This notebook concerns one target, the hydrogenase iron-sulfur subunit from Desulfatirhabdium butyrativorans.

Target sequence: MHHAPPPRTVVLYCSRGGLSAVEAKAVQDNVHNGPVHLVAMPCSSKVDVSHVLNLLAGGADLVLVLACPEGACRFLVGNVRAEKRIRHIQQLLLSAGIENKRVGLVRGGHFQAQDIVDQIAVHS

Starting binder, a 67-residue minibinder: PSIEEEAKEFLEILENGSPEEIKEAFKEALKIFLKMIERKEEEEYSELEKEFREVMKNLLKIYLQNQ

Every structure and every binding effect described here was computed; nothing was measured.

## Design 1: F10Y

The first swap was F10Y, in helix 1 of the binder. Phe10 sat at the edge of the interface, with only a light touch on the target's Leu92. If F10Y were made, binding of this binder to the target would probably be compromised, according to the prediction. The model could not place Tyr10 reliably, so its contacts are unknown. Tyrosine adds a polar hydroxyl to the ring, which may suit a greasy neighbor like Leu92 less well. The starting binder remained the working design.

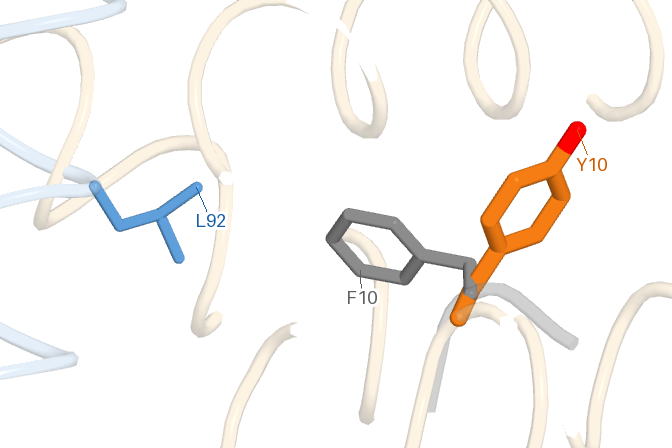
Close-up of F10Y laid onto the earlier design's pose, with the old side chain in gray, the new one in orange and the target's Leu92 in blue. Each close-up shows one of several predicted models, with close polar atoms joined by dashes; the discussion ignores those that don't recur across predictions.

## Design 2: N66D

The next swap was N66D, near the end of helix 3. Asn66 made a hydrogen bond to the target's Asn100, a loop residue. Once the N66D variant is adopted, the binder is predicted to bind the target more loosely. No trustworthy position emerged for Asp66. The two side chains are nearly the same size, but aspartate trades the neutral amide for a negative charge, and that probably disturbed the pairing with Asn100. Asn66 stayed.

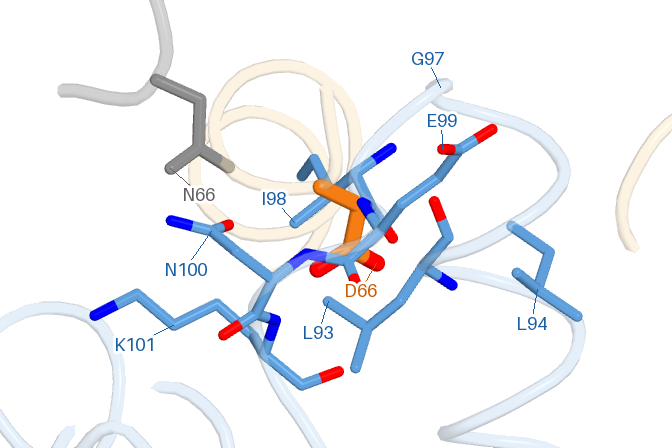
Close-up of N66D laid onto the earlier design's pose, with the target's Leu93, Leu94, Gly97, Ile98, Glu99, Asn100 and Lys101.

## Design 3: N16S

This swap, N16S, fell at the end of helix 1. Asn16 lay close to the target's Lys84 and His88 without gripping either firmly. Swapped into the working design, the N16S change impairs binding to the target, by the model's estimate. Where Ser16 would settle was left unclear. Serine is smaller than asparagine and lacks its amide, so it may reach less of this polar, basic patch. The working design was unchanged.

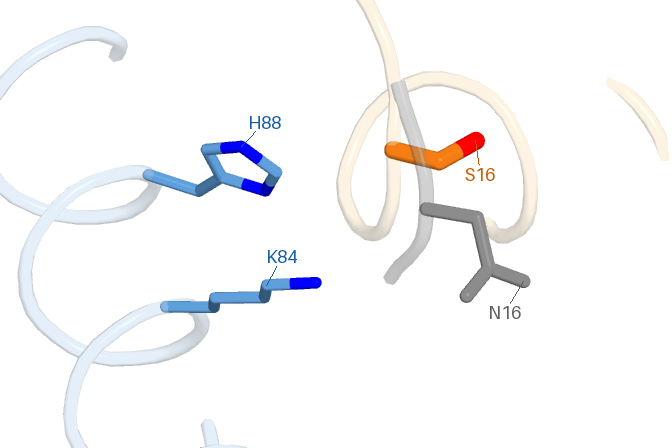
Close-up of N16S, with the target's Lys84 and His88.

## Design 4: V55W

The swap here was V55W, in helix 3. Val55 rested against the target's Val49 and Leu53, two nonpolar helix residues. If I had to sum up V55W in a word, it'd be worse, as a prediction. Trp55 had no dependable pose. Tryptophan is nonpolar enough for these neighbors but far larger than valine, so lack of room is the likeliest objection. Val55 was kept.

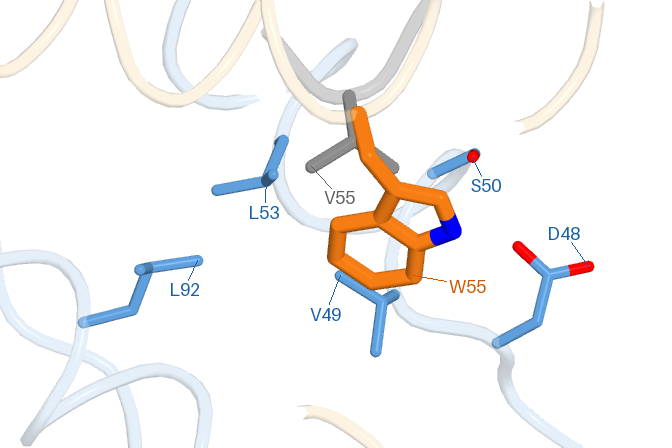
Close-up of V55W laid onto the earlier design's pose, with the target's Asp48, Val49, Ser50, Leu53 and Leu92.

## Design 5: F10M, G17A and I22L

Three swaps came together: F10M, G17A and I22L. Phe10 lightly met the target's Leu92. Gly17, in the loop after helix 1, gave a backbone hydrogen bond to the target's His88. Ile22, in helix 2, lay against His88, Gln91 and Leu92 of the target. Annotation for the F10M, G17A and I22L set: predicted to be affinity-reducing. None of the three new side chains could be positioned with confidence. All three replacements are nonpolar, so polarity offers no ready explanation, and the set cannot show which swap did the harm. The working design stood.

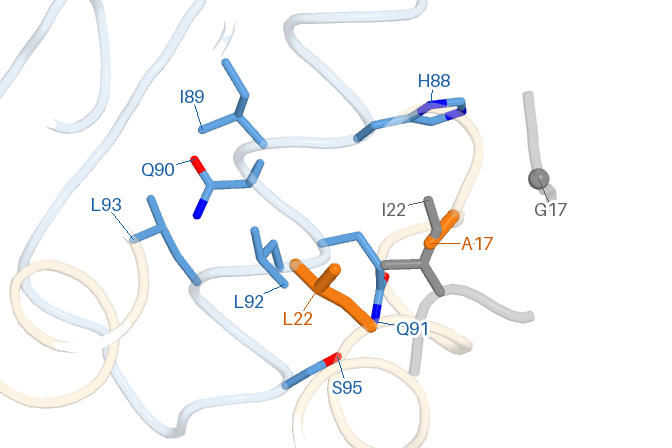
Close-up of I22L and G17A laid onto the earlier design's pose, with the target's His88, Ile89, Gln90, Gln91, Leu92, Leu93 and Ser95.

## Design 6: F10N, N58A and I62M

This design combined F10N, N58A and I62M. Phe10 had its slight contact with the target's Leu92. Asn58, in helix 3, leaned on Leu53, Asn54 and Ala57 of the target, and Ile62, one turn further along, covered Leu56, Ala57, Ile98 and Lys101. If F10N, N58A and I62M are made together, binding to the target is likely to be poorer, the model suggests. The new contacts could not be read. Asparagine at 10 is polar beside a leucine, and alanine at 58 is short, so either could have cost something, but the swaps were never separated. None was carried forward.

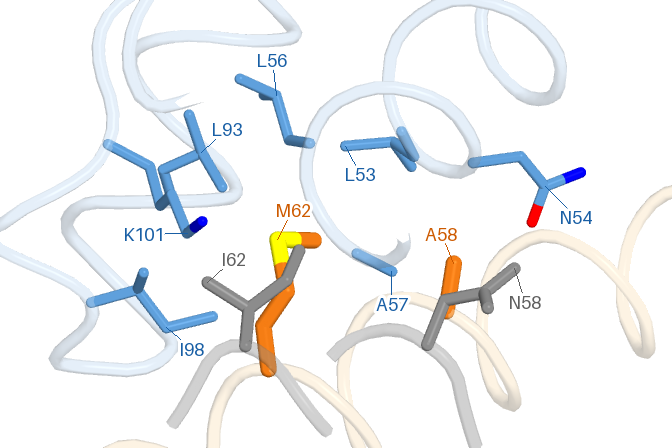
Close-up of I62M and N58A, with the target's Leu53, Asn54, Leu56, Ala57, Leu93, Ile98 and Lys101.

## Design 7: F10H, I22F and N58D

Another trio followed: F10H, I22F and N58D. The old residues were in familiar places: Phe10 near the target's Leu92, Ile22 against His88, Gln91 and Leu92, and Asn58 against Leu53, Asn54 and Ala57. If F10H, I22F and N58D were made, binding of this binder to the target would probably be compromised, on the computed ranking. None of the new residues had a settled pose. One plausible contributor is Asp58, which would put a negative charge beside the nonpolar Leu53 and Ala57; the blame remains shared. The starting binder was still the working design.

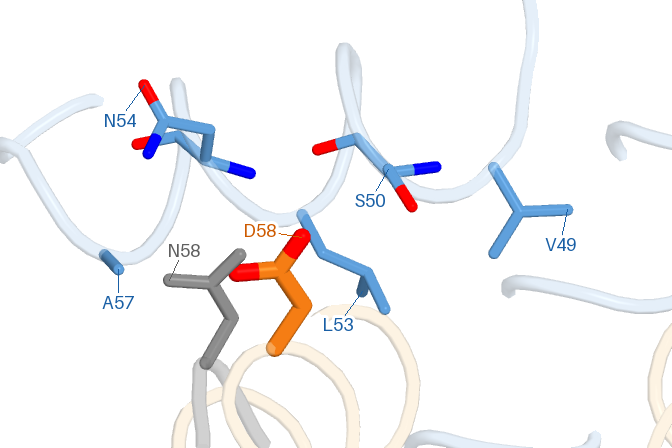
Close-up of N58D laid onto the earlier design's pose, with the target's Val49, Ser50, Leu53, Asn54 and Ala57.

## Design 8: N58L

Position 58 came up again, this time alone, as N58L. Asn58 was in contact with the target's Leu53, Asn54 and Ala57. Once the N58L variant is adopted, the binder is predicted to bind the target much more tightly. Leu58 held on to Leu53 and Asn54 but gave up Ala57, which the binder's Gln65 now pressed against instead. The likely gain is a nonpolar side chain, large enough to fill space, set against Leu53 in place of a polar amide. N58L was carried forward into the working design.

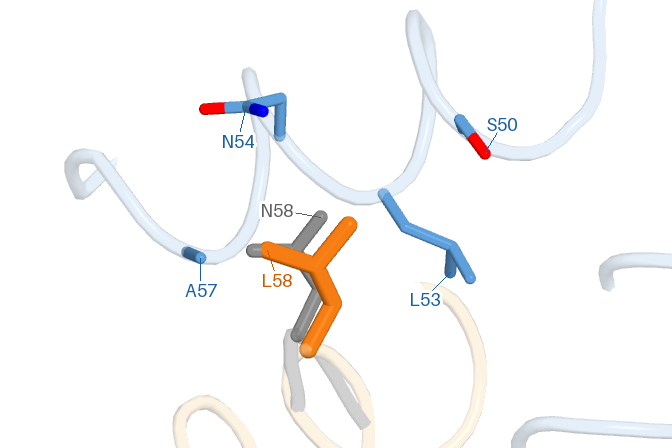
Close-up of N58L, with the target's Ser50, Leu53, Asn54 and Ala57.

## Design 9: L59V, K61S and I62Y

Three neighbors in helix 3 changed at once: L59V, K61S and I62Y. Leu59 lay against the target's Leu53 and Leu92, and Lys61 against Ala57. Ile62 now reached Leu53 as well as Leu56, Ala57, Ile98 and Lys101. Swapped into the working design, the L59V, K61S and I62Y changes severely impair binding to the target, in the model's view. No firm contacts could be assigned to the new residues. Valine is smaller than leucine, and tyrosine is bulkier and more polar than isoleucine, so the nonpolar fit may have suffered at two points. The design with Leu58 stood.

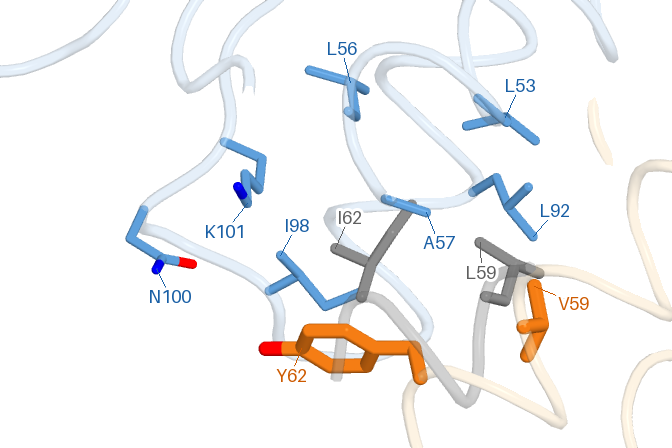
Close-up of I62Y and L59V, with the target's Leu53, Leu56, Ala57, Leu92, Ile98, Asn100 and Lys101.

## Design 10: Y63R

The single swap Y63R came next, late in helix 3. Tyr63 rested on the target's Ile98. If I had to sum up Y63R in a word, it'd be better, as predictions go. Arg63 kept Ile98, added contact with Gly97, and its side chain formed a hydrogen bond to the backbone of the target's Ala96. Elsewhere, the binder's Pro19 came up against His88. Arginine's long, charged side chain can bond to exposed backbone while its carbon chain lies along nonpolar atoms, which probably suits this loop. Y63R joined N58L in the working design.

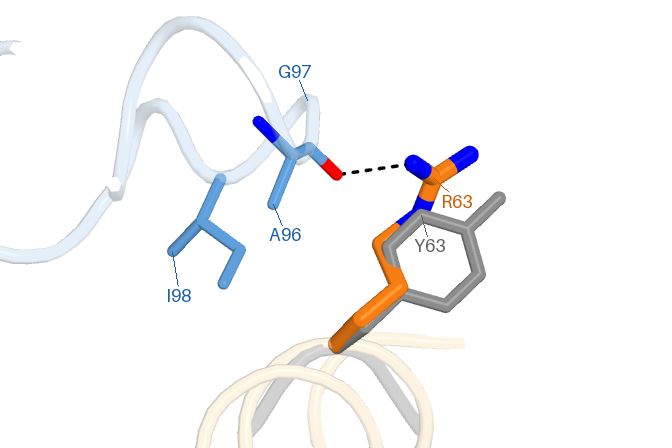
Close-up of Y63R, with the target's Ala96, Gly97 and Ile98.

## Design 11: I62L

This was I62L on its own. Ile62 touched the target's Leu53, Leu56, Ala57, Ile98 and Lys101. Annotation for I62L: predicted to be affinity-reducing. Leu62 kept every one of those contacts except Leu53. Around it, the binder's Leu14 gained His88, while Asn16 lost a backbone hydrogen bond to Lys84 and Pro19 came away from His88. Leucine matches isoleucine in size and greasiness but branches at a different point, so shape is the probable issue. Ile62 was retained.

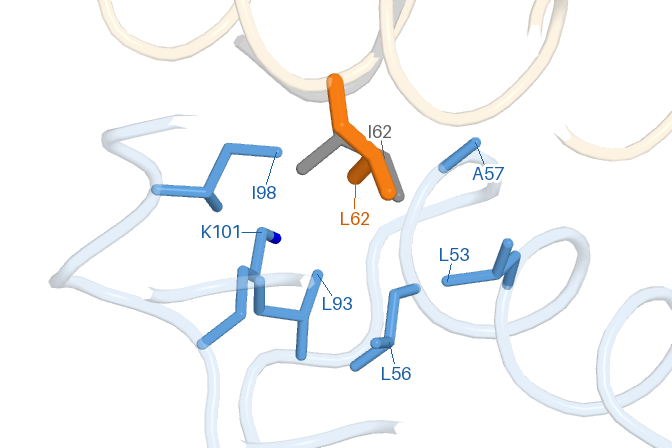
Close-up of I62L, with the target's Leu53, Leu56, Ala57, Leu93, Ile98 and Lys101.

## Design 12: F26W

The swap was F26W, in helix 2. Phe26 was lodged against the target's Leu92, Ser95 and Ala96. If F26W is made, binding to the target is likely to be much poorer, by prediction. Trp26 kept Ser95 and Ala96 but lost Leu92. Three contacts also went missing elsewhere: Asn16's backbone hydrogen bond to Lys84, Pro19 on His88 and Gln65 on Ala57. Both side chains are aromatic, so the larger size of tryptophan is the likelier fault. Phe26 stayed in place.

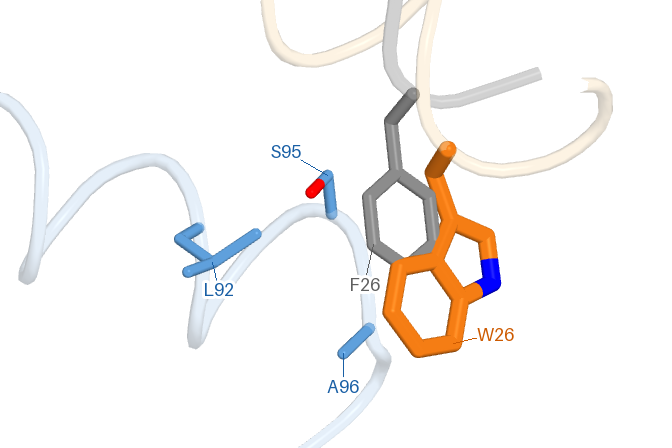
Close-up of F26W, with the target's Leu92, Ser95 and Ala96.

## Design 13: F10L, L58R and R63P

F10L, L58R and R63P were made together. Phe10 only grazed the target's Leu92. Leu58 covered Leu53 and Asn54, and Arg63 held the backbone of Ala96 while lying on Gly97 and Ile98. If F10L, L58R and R63P were made, binding of this binder to the target would probably be badly compromised. None of the replacements had a pose worth interpreting. Arg58 would set a positive charge against Leu53, and proline tends to disrupt helices such as the one holding position 63; either may have contributed, though the test does not divide the loss. The working design was left alone.

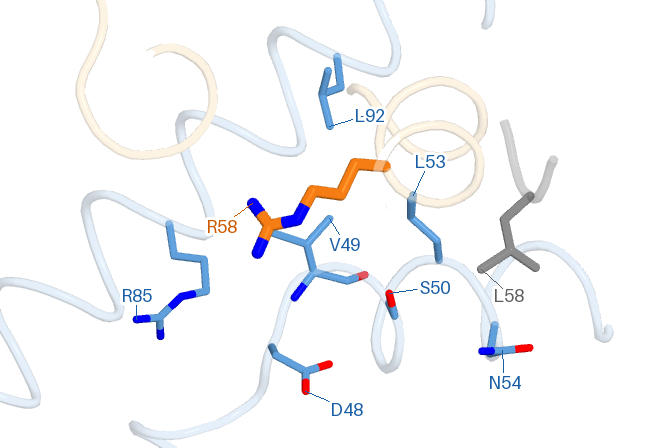
Close-up of L58R laid onto the earlier design's pose, with the target's Asp48, Val49, Ser50, Leu53, Asn54, Arg85 and Leu92.

## Design 14: V55I, K61L and Q65E

This helix 3 trio was V55I, K61L and Q65E. By now Val55 had only loose contact with the target's Val49, Ser50, Leu53 and Leu92. Lys61 lay on Ala57, and Gln65 both touched Ala57 and made a side-chain hydrogen bond to its backbone. Once the V55I, K61L and Q65E variant is adopted, the binder is predicted to bind the target more tightly. Ile55 settled against Val49, Leu61 had no steady partner on the target, and Glu65 just brushed Ala57. Phe10 now rested firmly on Leu92 and Arg63 bonded to the backbone of Gly97, while Glu15 lost its salt bridge with Arg85. Isoleucine's extra bulk beside Val49 may have helped, but no swap was tested alone. All three were carried forward.

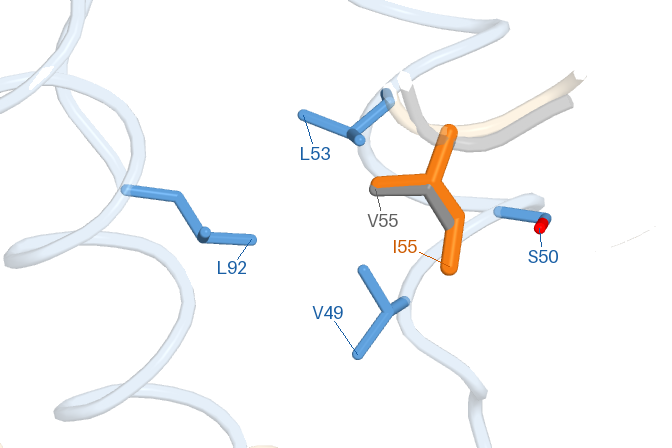
Close-up of V55I, with the target's Val49, Ser50, Leu53 and Leu92.

## Design 15: G17E, S18N and E65D

The swaps were G17E, S18N and E65D. Gly17 supplied its backbone hydrogen bond to the target's His88, Ser18 sat just within reach of the same histidine, and Glu65 lightly met Ala57. Swapped into the working design, the G17E, S18N and E65D changes strongly impair binding to the target, the computation suggests. The new side chains had no clear placement. Glycine has no side chain, so Glu17 adds bulk and charge right where the loop meets His88, a possible cause that the grouping leaves unproven. None of the three was kept.

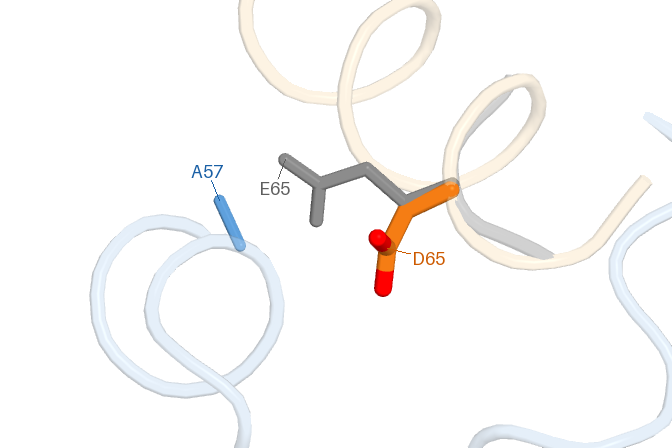
Close-up of E65D, with the target's Ala57.

## Design 16: I62V

Position 62 was changed alone once more, as I62V. Ile62 spanned the target's Leu53, Leu56, Ala57, Ile98 and Lys101. If I had to sum up I62V in a word, it'd be worse, and by a wide margin in the prediction. Val62 lost Leu53 and kept the other four. Three binder residues also lost contacts: Phe10 with Leu92, Pro19 with His88 and Lys23 with Gln91. Valine is one carbon shorter than isoleucine, which probably leaves the nonpolar surface less well filled. Ile62 remained.

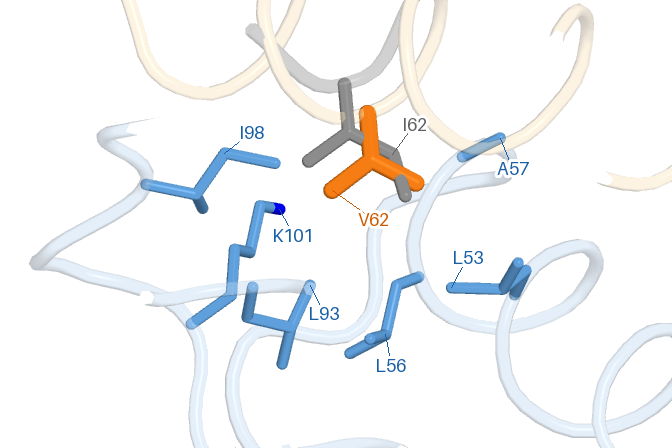
Close-up of I62V, with the target's Leu53, Leu56, Ala57, Leu93, Ile98 and Lys101.

## Design 17: L14F, K23E and L58Y

L14F, K23E and L58Y were swapped together. Leu14 lay on the target's Val49 and Leu92 and gave a backbone hydrogen bond to His88. Lys23 was against Gln91, and Leu58 against Leu53 and Asn54. Annotation for the L14F, K23E and L58Y set: predicted to be strongly affinity-reducing. No reliable contacts were available for the new residues. Phe14 and Tyr58 are both larger than the leucines they replaced, and Tyr58 brings a hydroxyl too, so crowding is a reasonable suspicion, with the share of each swap unknown. The working design did not change.

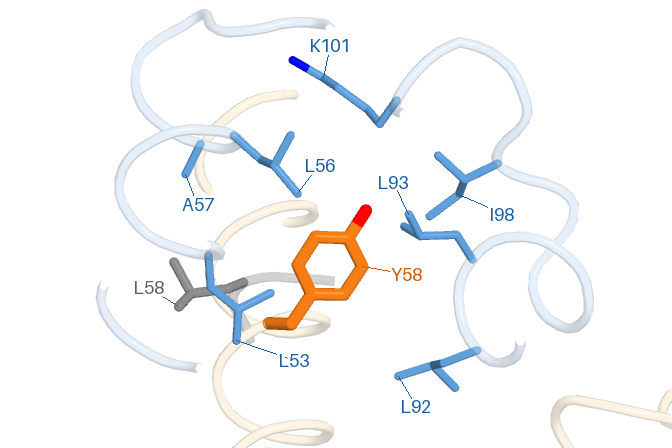
Close-up of L58Y, with the target's Leu53, Leu56, Ala57, Leu92, Leu93, Ile98 and Lys101.

## Design 18: L14V, L59Y and E65Y

This set was L14V, L59Y and E65Y. Leu14 had the contacts just described, Leu59 nestled among the target's Leu53, Leu92 and Ala96, and Glu65 lay at the margin near Ala57. If L14V, L59Y and E65Y are made, binding to the target is likely to be much poorer, on the model's ranking. The new residues' contacts stayed unresolved. Valine is shorter than leucine, and Tyr59 would bring a bulky, partly polar ring among nonpolar residues; either could matter, and the set does not say which did. The working design held.

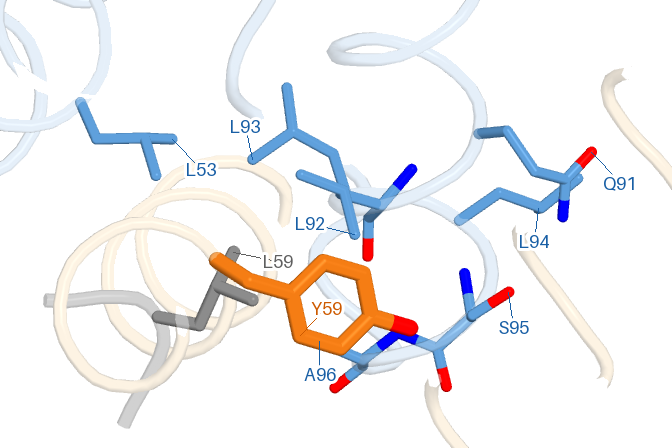
Close-up of L59Y laid onto the earlier design's pose, with the target's Leu53, Gln91, Leu92, Leu93, Leu94, Ser95 and Ala96.

## Where the work ended

The best design overall was the one from Design 14, carrying N58L, Y63R, V55I, K61L and Q65E. It is predicted to bind far better than the starting binder.

Final binder: PSIEEEAKEFLEILENGSPEEIKEAFKEALKIFLKMIERKEEEEYSELEKEFREIMKLLLLIRLENQ

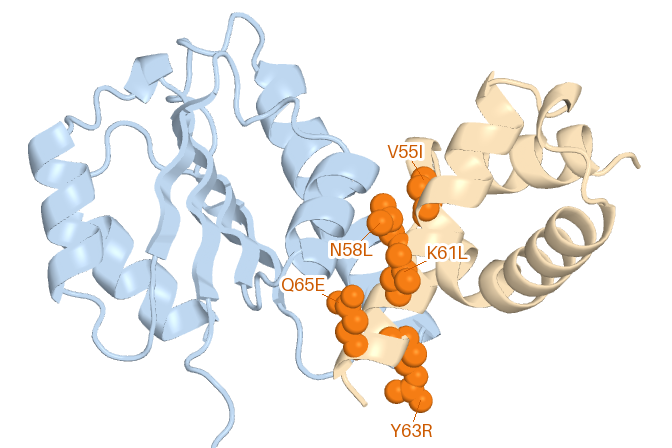
The whole final complex, with the target in pale blue, the binder in pale orange and the side chains that differ from the start as orange spheres.

## What this target wants from a binder

The predictions favor a nonpolar helix 3 laid against the target's Leu53, Leu56, Ala57 and Leu92. Position 58 gives the clearest lesson: leucine alone brought a large predicted gain, while alanine, aspartate, arginine and tyrosine all appeared in weaker sets. Position 62 wants isoleucine specifically, since leucine and valine each lost ground alone. Leucine is the best choice seen at 59, although valine and tyrosine were tried there only in company. At 55, isoleucine belongs to the best design and tryptophan alone did worse.

Helix 2 contributes Phe26, which should not grow to tryptophan, and Ile22, whose alternatives failed only within groups. In helix 1, Leu14 covers Val49 and Leu92, and Phe10 outranked everything tried in its place, though only tyrosine was tested alone.

Polar side chains pay off around the target's loop. Arg63 suits the backbone near Gly97, and Asn66 suits Asn100 better than aspartate does. Near Lys84 and His88, Asn16 is favored over serine, and Gly17 is best left as it is, with the caution that its swaps were always grouped. The parts played by Leu61 and Glu65 remain open, because they arrived together with Ile55. What the predictions warn against most is charge or excess bulk in the nonpolar center, and trimming Ile62.